# Fitting a nanobody to a DUF1858 domain-containing protein

How does a binder grip a surface where greasy side chains lie among charged ones? Methionine and isoleucine gain from being shielded from water, while burying lysine or glutamate is costly without a polar partner. Our target, a DUF1858 domain-containing protein, poses this problem to a nanobody. All structures and binding effects here are model predictions, not experimental findings.

Target sequence: MIKITSETKLSDILKEYPWLKDELVKISPKFKMLKTPIAKVMMRKVDISKMSKISEIDVNTIITKLNELIESHNNEN

Starting nanobody: QVQLVESGGGLVQPGGSLRLSCAASGFTSDPLRVGWYRQAPGKQRELVARFLIAGLIDYADSVKGRFTISGDNAKNTVYLQMNSLKPEDTAVYYCNALVFSPRNPNELEDYWGQGTQVTVSS

Folding the sequences together gives this model.
Amino acid sequence: MIKITSETKLSDILKEYPWLKDELVKISPKFKMLKTPIAKVMMRKVDISKMSKISEIDVNTIITKLNELIESHNNEN
Amino acid sequence: QVQLVESGGGLVQPGGSLRLSCAASGFTSDPLRVGWYRQAPGKQRELVARFLIAGLIDYADSVKGRFTISGDNAKNTVYLQMNSLKPEDTAVYYCNALVFSPRNPNELEDYWGQGTQVTVSS
Repeated sequence: MIKITSETKLSDILKEYPWLKDELVKISPKFKMLKTPIAKVMMRKVDISKMSKISEIDVNTIITKLNELIESHNNEN
Repeated sequence: QVQLVESGGGLVQPGGSLRLSCAASGFTSDPLRVGWYRQAPGKQRELVARFLIAGLIDYADSVKGRFTISGDNAKNTVYLQMNSLKPEDTAVYYCNALVFSPRNPNELEDYWGQGTQVTVSS
């Protein structure tokens, strides 16, 4: 389980937890962008702090929700 | 030099329509997000409508069904069609774009236009 901070890249998170894209879309349609080909290029440049600025959702909310999803997924499997 | 120039504001009666334009110039890469915010007197600036990367569109709840954002990539222009205008839509409307910095490629830069006044009054 990787430690997610404001400097953690989206590409590293999604490499470790590839199922996470589908779960994020359930939370908000805004995350549908992660399923597009153009997002693959952007994910190598975007960390959590940048995702926060793009979406205007604060860093702590993003990190907390990501950790909740990972913990919930691990309990199901 | 990066510029965003808004136009199309004005005075309109309740129930009327306006179309705002934001002409962009000087950008070296596609925006990560681009769209419209507004600020009424004594209030904080708030989201109206924006494109996120990959064409996702985000609207404030207060404007859903009444406002439509669109774009013309050939003209580097973003539009806001505002229908069924209400007095509470009165504000200065700003165009905003967020891009990766050409000077510091891992950093984001925020660009704002000067604003265009929209007044909805009988």

Numbering is sequential along each chain, with no antibody scheme. Every mutation is in the nanobody, and each mutant is compared with the template, the best design so far.

## D30P, I53F and N106D

The starting template cannot be placed reliably on the target, so its contacts are unknown. What comes of changing one residue in each CDR loop?

Predicted affinity rises, and this mutant becomes the template. F53 in CDR2 lies against target M33 and M42, D106 in CDR3 makes a backbone hydrogen bond to target K50, and P30 in CDR1 has no lasting contact. Flexible methionines plausibly mold around the aromatic ring, though the mutations share the credit.

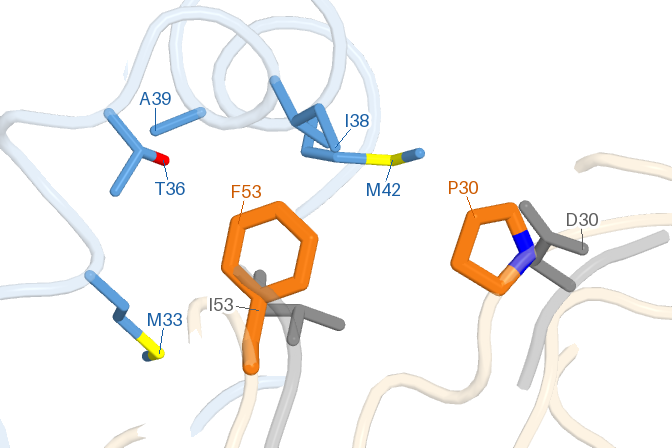
I53F and D30P near target M33, I38 and M42, with old side chains gray, new ones orange and target residues blue. Dashes in these pictures mark polar contacts in a single prediction; only those that persist from model to model count as bonds in the text.

## L98R and D106E

In CDR3, L98 rests on target K53 and I54, while D106 bonds to target K50. How do longer, charged side chains fare?

The calculation disfavors the pair, and no dependable pose emerges. Arginine may be a poor cover for isoleucine, but the glutamate could also be responsible.

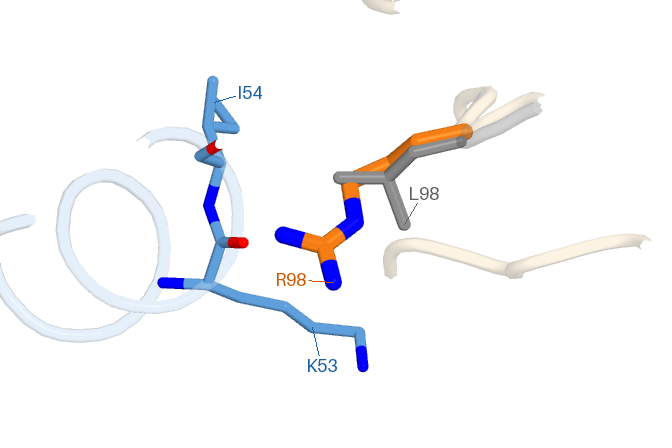
L98R laid onto the template's pose, beside target K53 and I54.

## L108W

L108 in CDR3 leans on target K50 and K53. What does a much larger hydrophobic group do here?

This mutant is expected to be a weaker binder, and its placement becomes uncertain. Leucine can nestle against the hydrocarbon stems of lysines, where a rigid indole may not fit.

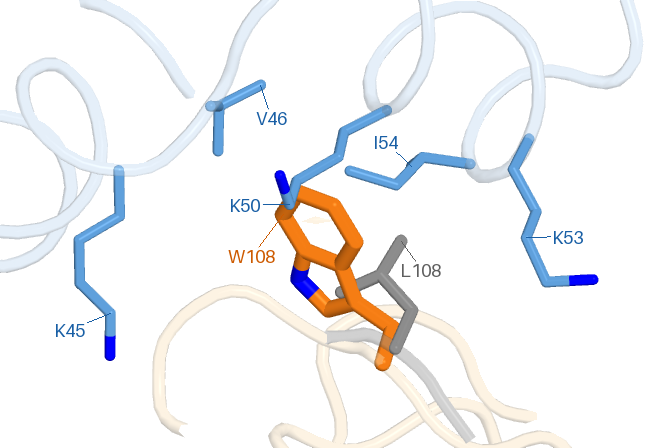
L108W laid onto the template's pose, near target K50, K53 and I54.

## L56K, D106F and L108I

L56 in CDR2 touches target K30 and M33, D106 bonds to target K50, and L108 meets target K50 and K53. What if all three change?

Predicted affinity falls steeply, leaving no trustworthy pose. Adding a positive charge and removing a negative one near target lysines could both hurt, as could reshaping residue 108.

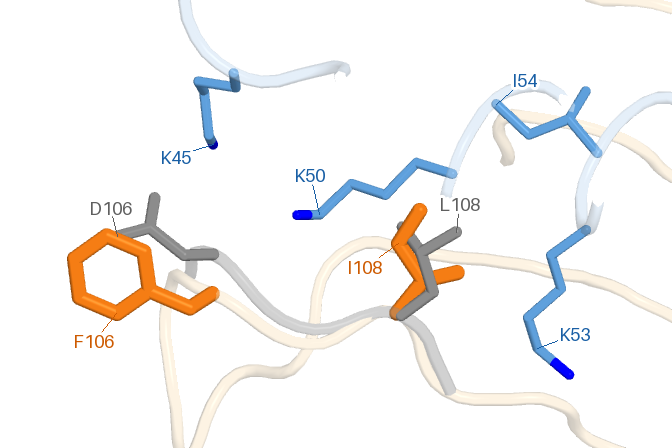
D106F and L108I laid onto the template's pose, near target K45, K50 and K53.

## A54L and L56G

A54 in CDR2 touches target M33, and L56 touches target K30 and M33. What happens when the bulk moves from one position to the other?

The calculation favors the move, giving a new template. L54 reaches target F31, L34 and M51, while G56 only grazes target K30. P30, L52 and F100 gain contacts with target I38, I54 and V46, respectively, though Y37 loses its hydrogen bond to target E56. Leucine probably fills a hydrophobic hollow, perhaps helped by glycine's flexibility.

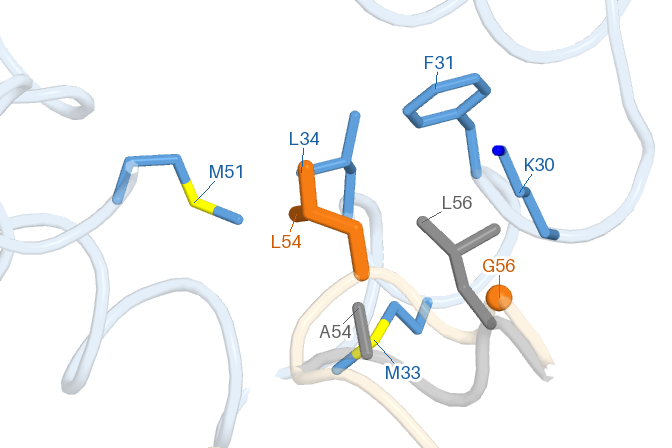
A54L and L56G near target K30, F31, L34 and M51, with the old binder laid onto the new pose.

## L52V

L52 in CDR2 sits against target I54. Does one carbon fewer matter?

Predicted affinity is higher, so V52 joins the template. It touches the same isoleucine, and the contacts do not explain the gain. The shorter side chain may simply fit more comfortably.

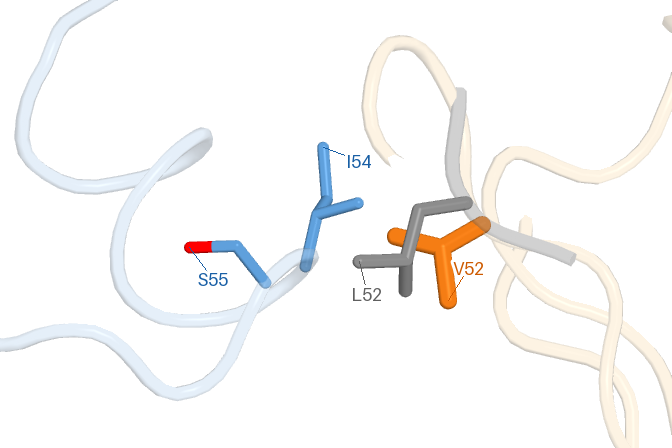
L52V beside target I54 and S55.

## L32K

L32 in CDR1 contacts target M42 and I54. What does a lysine make of these neighbors?

Predicted affinity drops sharply. K32 keeps both contacts, but P30 loses target M42 and F53 loses target A39. New contacts form from R33 to target E56, F53 to target I54, and L108 to target K53. One possible cost is a charged tip held near hydrophobic residues without a hydrogen bond to the target.

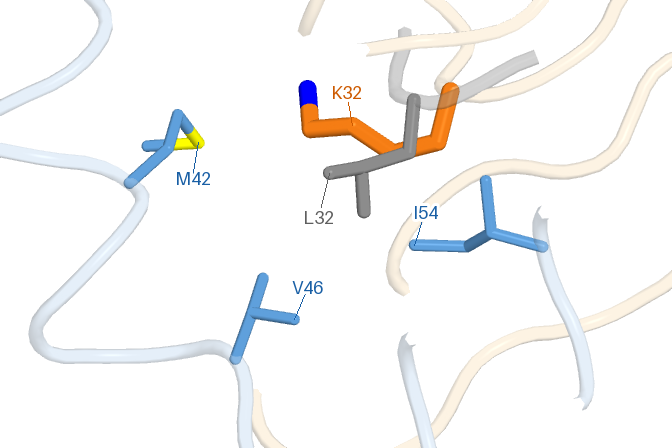
L32K among target M42, V46 and I54.

## V34I

V34 in CDR1 has no persistent contact with the target. Will an extra carbon register?

Predicted affinity is essentially unchanged, and the template keeps valine. I34 also stays clear of the target, which fits the neutral result.

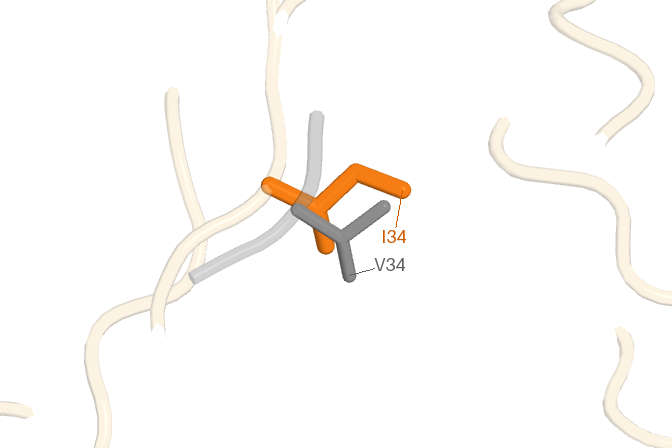
V34I, with no target residue close enough to draw.

## V99A

V99 in CDR3 likewise makes no regular target contact. What about trimming it?

The mutant is expected to be a stronger binder and takes over as template. A99 gains no contact, and P30 loses one with target M42, so the contacts offer no explanation. Alanine might let the loop settle differently.

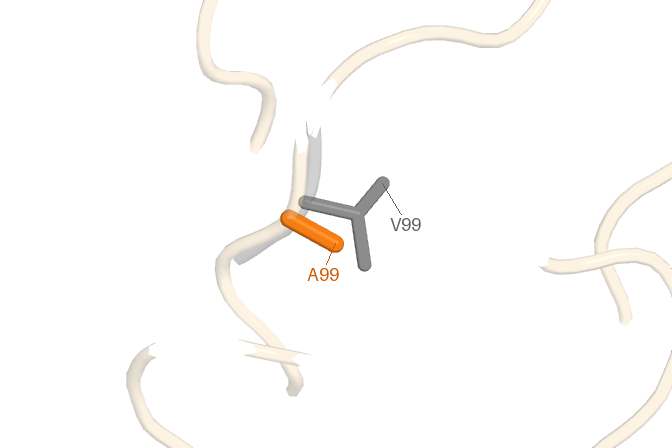
V99A, with no target residue near enough to be shown.

## F100R

F100 in CDR3 lies against target K45, V46 and K50. How does arginine compare?

It is strongly disfavored by the calculation, and the pose becomes unreliable. The ring probably suits the valine and lysine stems, whereas arginine brings positive charge between two lysines.

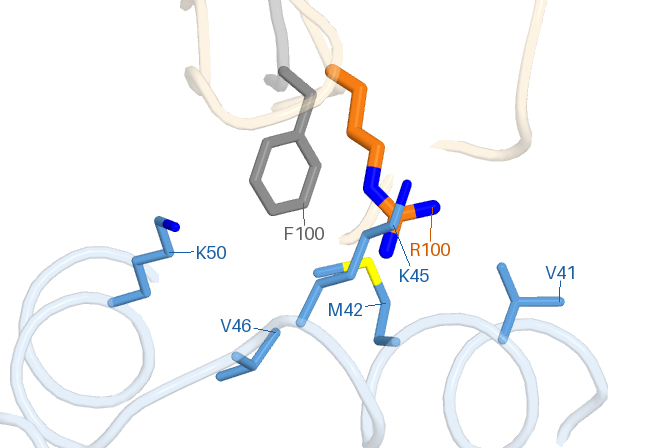
F100R near target K45, V46 and K50.

## R33N, R50H and L98K

R33 in CDR1 and R50 in CDR2 both form salt bridges with target E56, and R33 also hydrogen-bonds to the backbone of target K53 and I54. L98 rests on those same two residues. What follows from replacing all three?

Predicted affinity is much lower. N33 keeps the bond to target I54, H50 touches target S55, and K98 retains leucine's neighbors. Y37 picks up a hydrogen bond to target E56, but both salt bridges vanish. Their loss is a likely cause, although K98 may contribute.

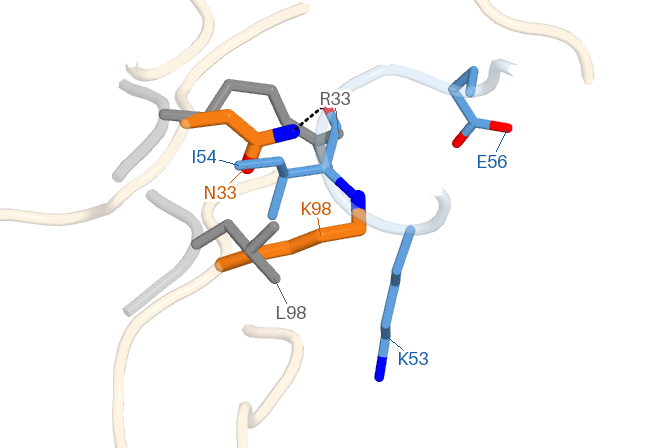
R33N and L98K beside target K53, I54 and E56.

## P30S and G55P

P30 touches target I38, while G55 in CDR2 just brushes target K30. What if one loop gives up a proline and the other acquires one?

A far weaker binder is expected. P55 meets target K30, F31 and M33, but L54 loses target M33, and S30 only skims target M42. Proline may distort a turn that needs glycine, or serine may give up useful hydrophobic contact.

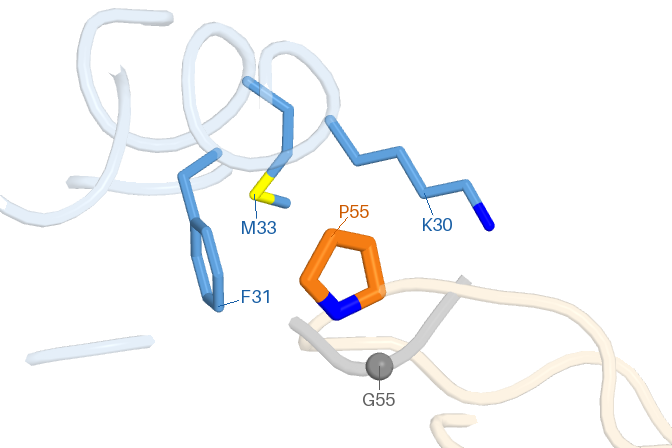
G55P beside target K30, F31 and M33.

## L98K and D106Y

L98 covers target K53 and I54, and D106 now has only marginal contact with target K50. How do lysine and tyrosine do?

Predicted affinity falls. Both new residues make only faint contact with those neighbors. F53 gains target I54, but L108 loses it, and R33 loses its bond to the backbone of target K53. Looser packing around this helix may be the cost.

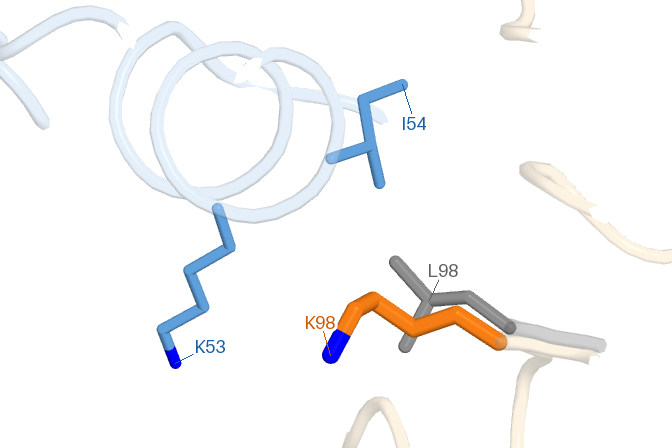
L98K beside target K53 and I54.

## L98N and D106Y

Again L98 starts on target K53 and I54, with D106 at the fringe of target K50. What if asparagine accompanies the tyrosine?

The calculation disfavors this mutant heavily. N98 contacts only target I54, Y106 hardly reaches target K50, and F53 gains target M51. It differs from the previous mutant only at 98, suggesting that lysine's hydrocarbon stem imitates leucine better than a short amide does.

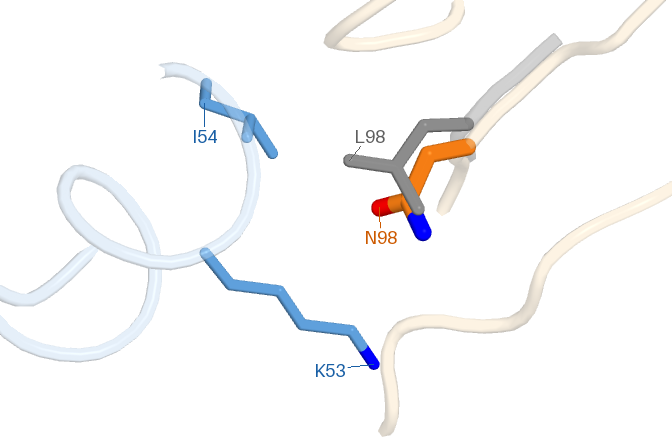
L98N beside target K53 and I54.

## F53N, L54V and L98Y

F53 contacts target M33, A39 and M42, L54 contacts target M33, L34 and M51, and L98 contacts target K53 and I54. What do an amide, a shorter branch and a phenol offer?

Predicted affinity plunges, and the model cannot settle on a pose. Stripping hydrophobic surface from CDR2 is a plausible reason, but the tyrosine's effect cannot be separated out.

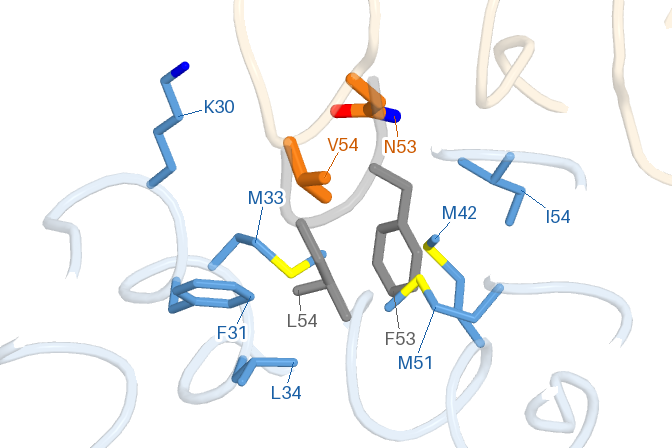
F53N and L54V near target F31, M33, L34, M42 and M51.

## L32K with A99 in place

In the present template, L32 touches target M42, V46 and I54. How does lysine fare in this background?

This time predicted affinity rises, and the mutation is kept. K32 lies against target M42 and I54 and now hydrogen-bonds to the backbone of target M42. P30 gains target V41 and M42, while F53 trades target A39 for M43. The bond may repay the cost of sheltering the charge. Only V99A separates the two backgrounds, so it may permit this arrangement, though the reversal could also reflect uncertainty in the model.

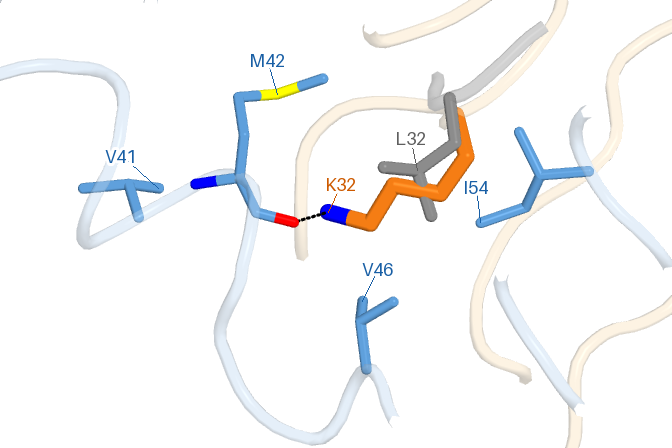
L32K among target V41, M42, V46 and I54.

## What this target asks of a binder

That last mutant is the best overall, with a confidently modelled interface and far higher predicted affinity than the start. It carries D30P, L32K, L52V, I53F, A54L, L56G, V99A and N106D.

Final nanobody: QVQLVESGGGLVQPGGSLRLSCAASGFTSPPKRVGWYRQAPGKQRELVARFVFLGGIDYADSVKGRFTISGDNAKNTVYLQMNSLKPEDTAVYYCNALAFSPRNPDELEDYWGQGTQVTVSS

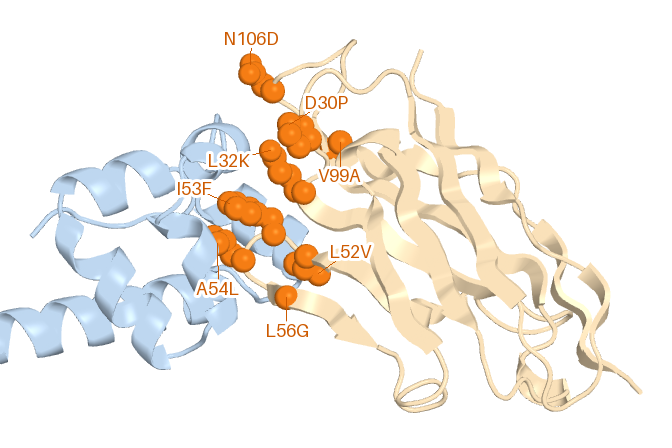
The final complex, with the target pale blue, the binder pale orange and side chains that differ from the start as orange spheres.

The predictions favor a hydrophobic center in CDR2: an aromatic F53 among the target's methionines, L54 against target F31, M33, L34 and M51, and a compact V52 on target I54. In CDR3, they favor leucines at 98 and 108 and phenylalanine at 100, covering target I54, V46 and the nearby lysine stems.

Around this center, the favored charges have partners. R33 and R50 pair with target E56, and D106 pairs with target K45. K32 is favored only alongside A99, when it bonds to the backbone of target M42.

The predictions argue against arginine at 100 and tryptophan at 108. Less directly, because other mutations came along, they discourage polar residues at 98, proline at 55, replacing D106, shrinking residues 53 and 54, and removing the two arginines. A mutation's predicted value can depend on the template, so it is worth checking again when the background changes.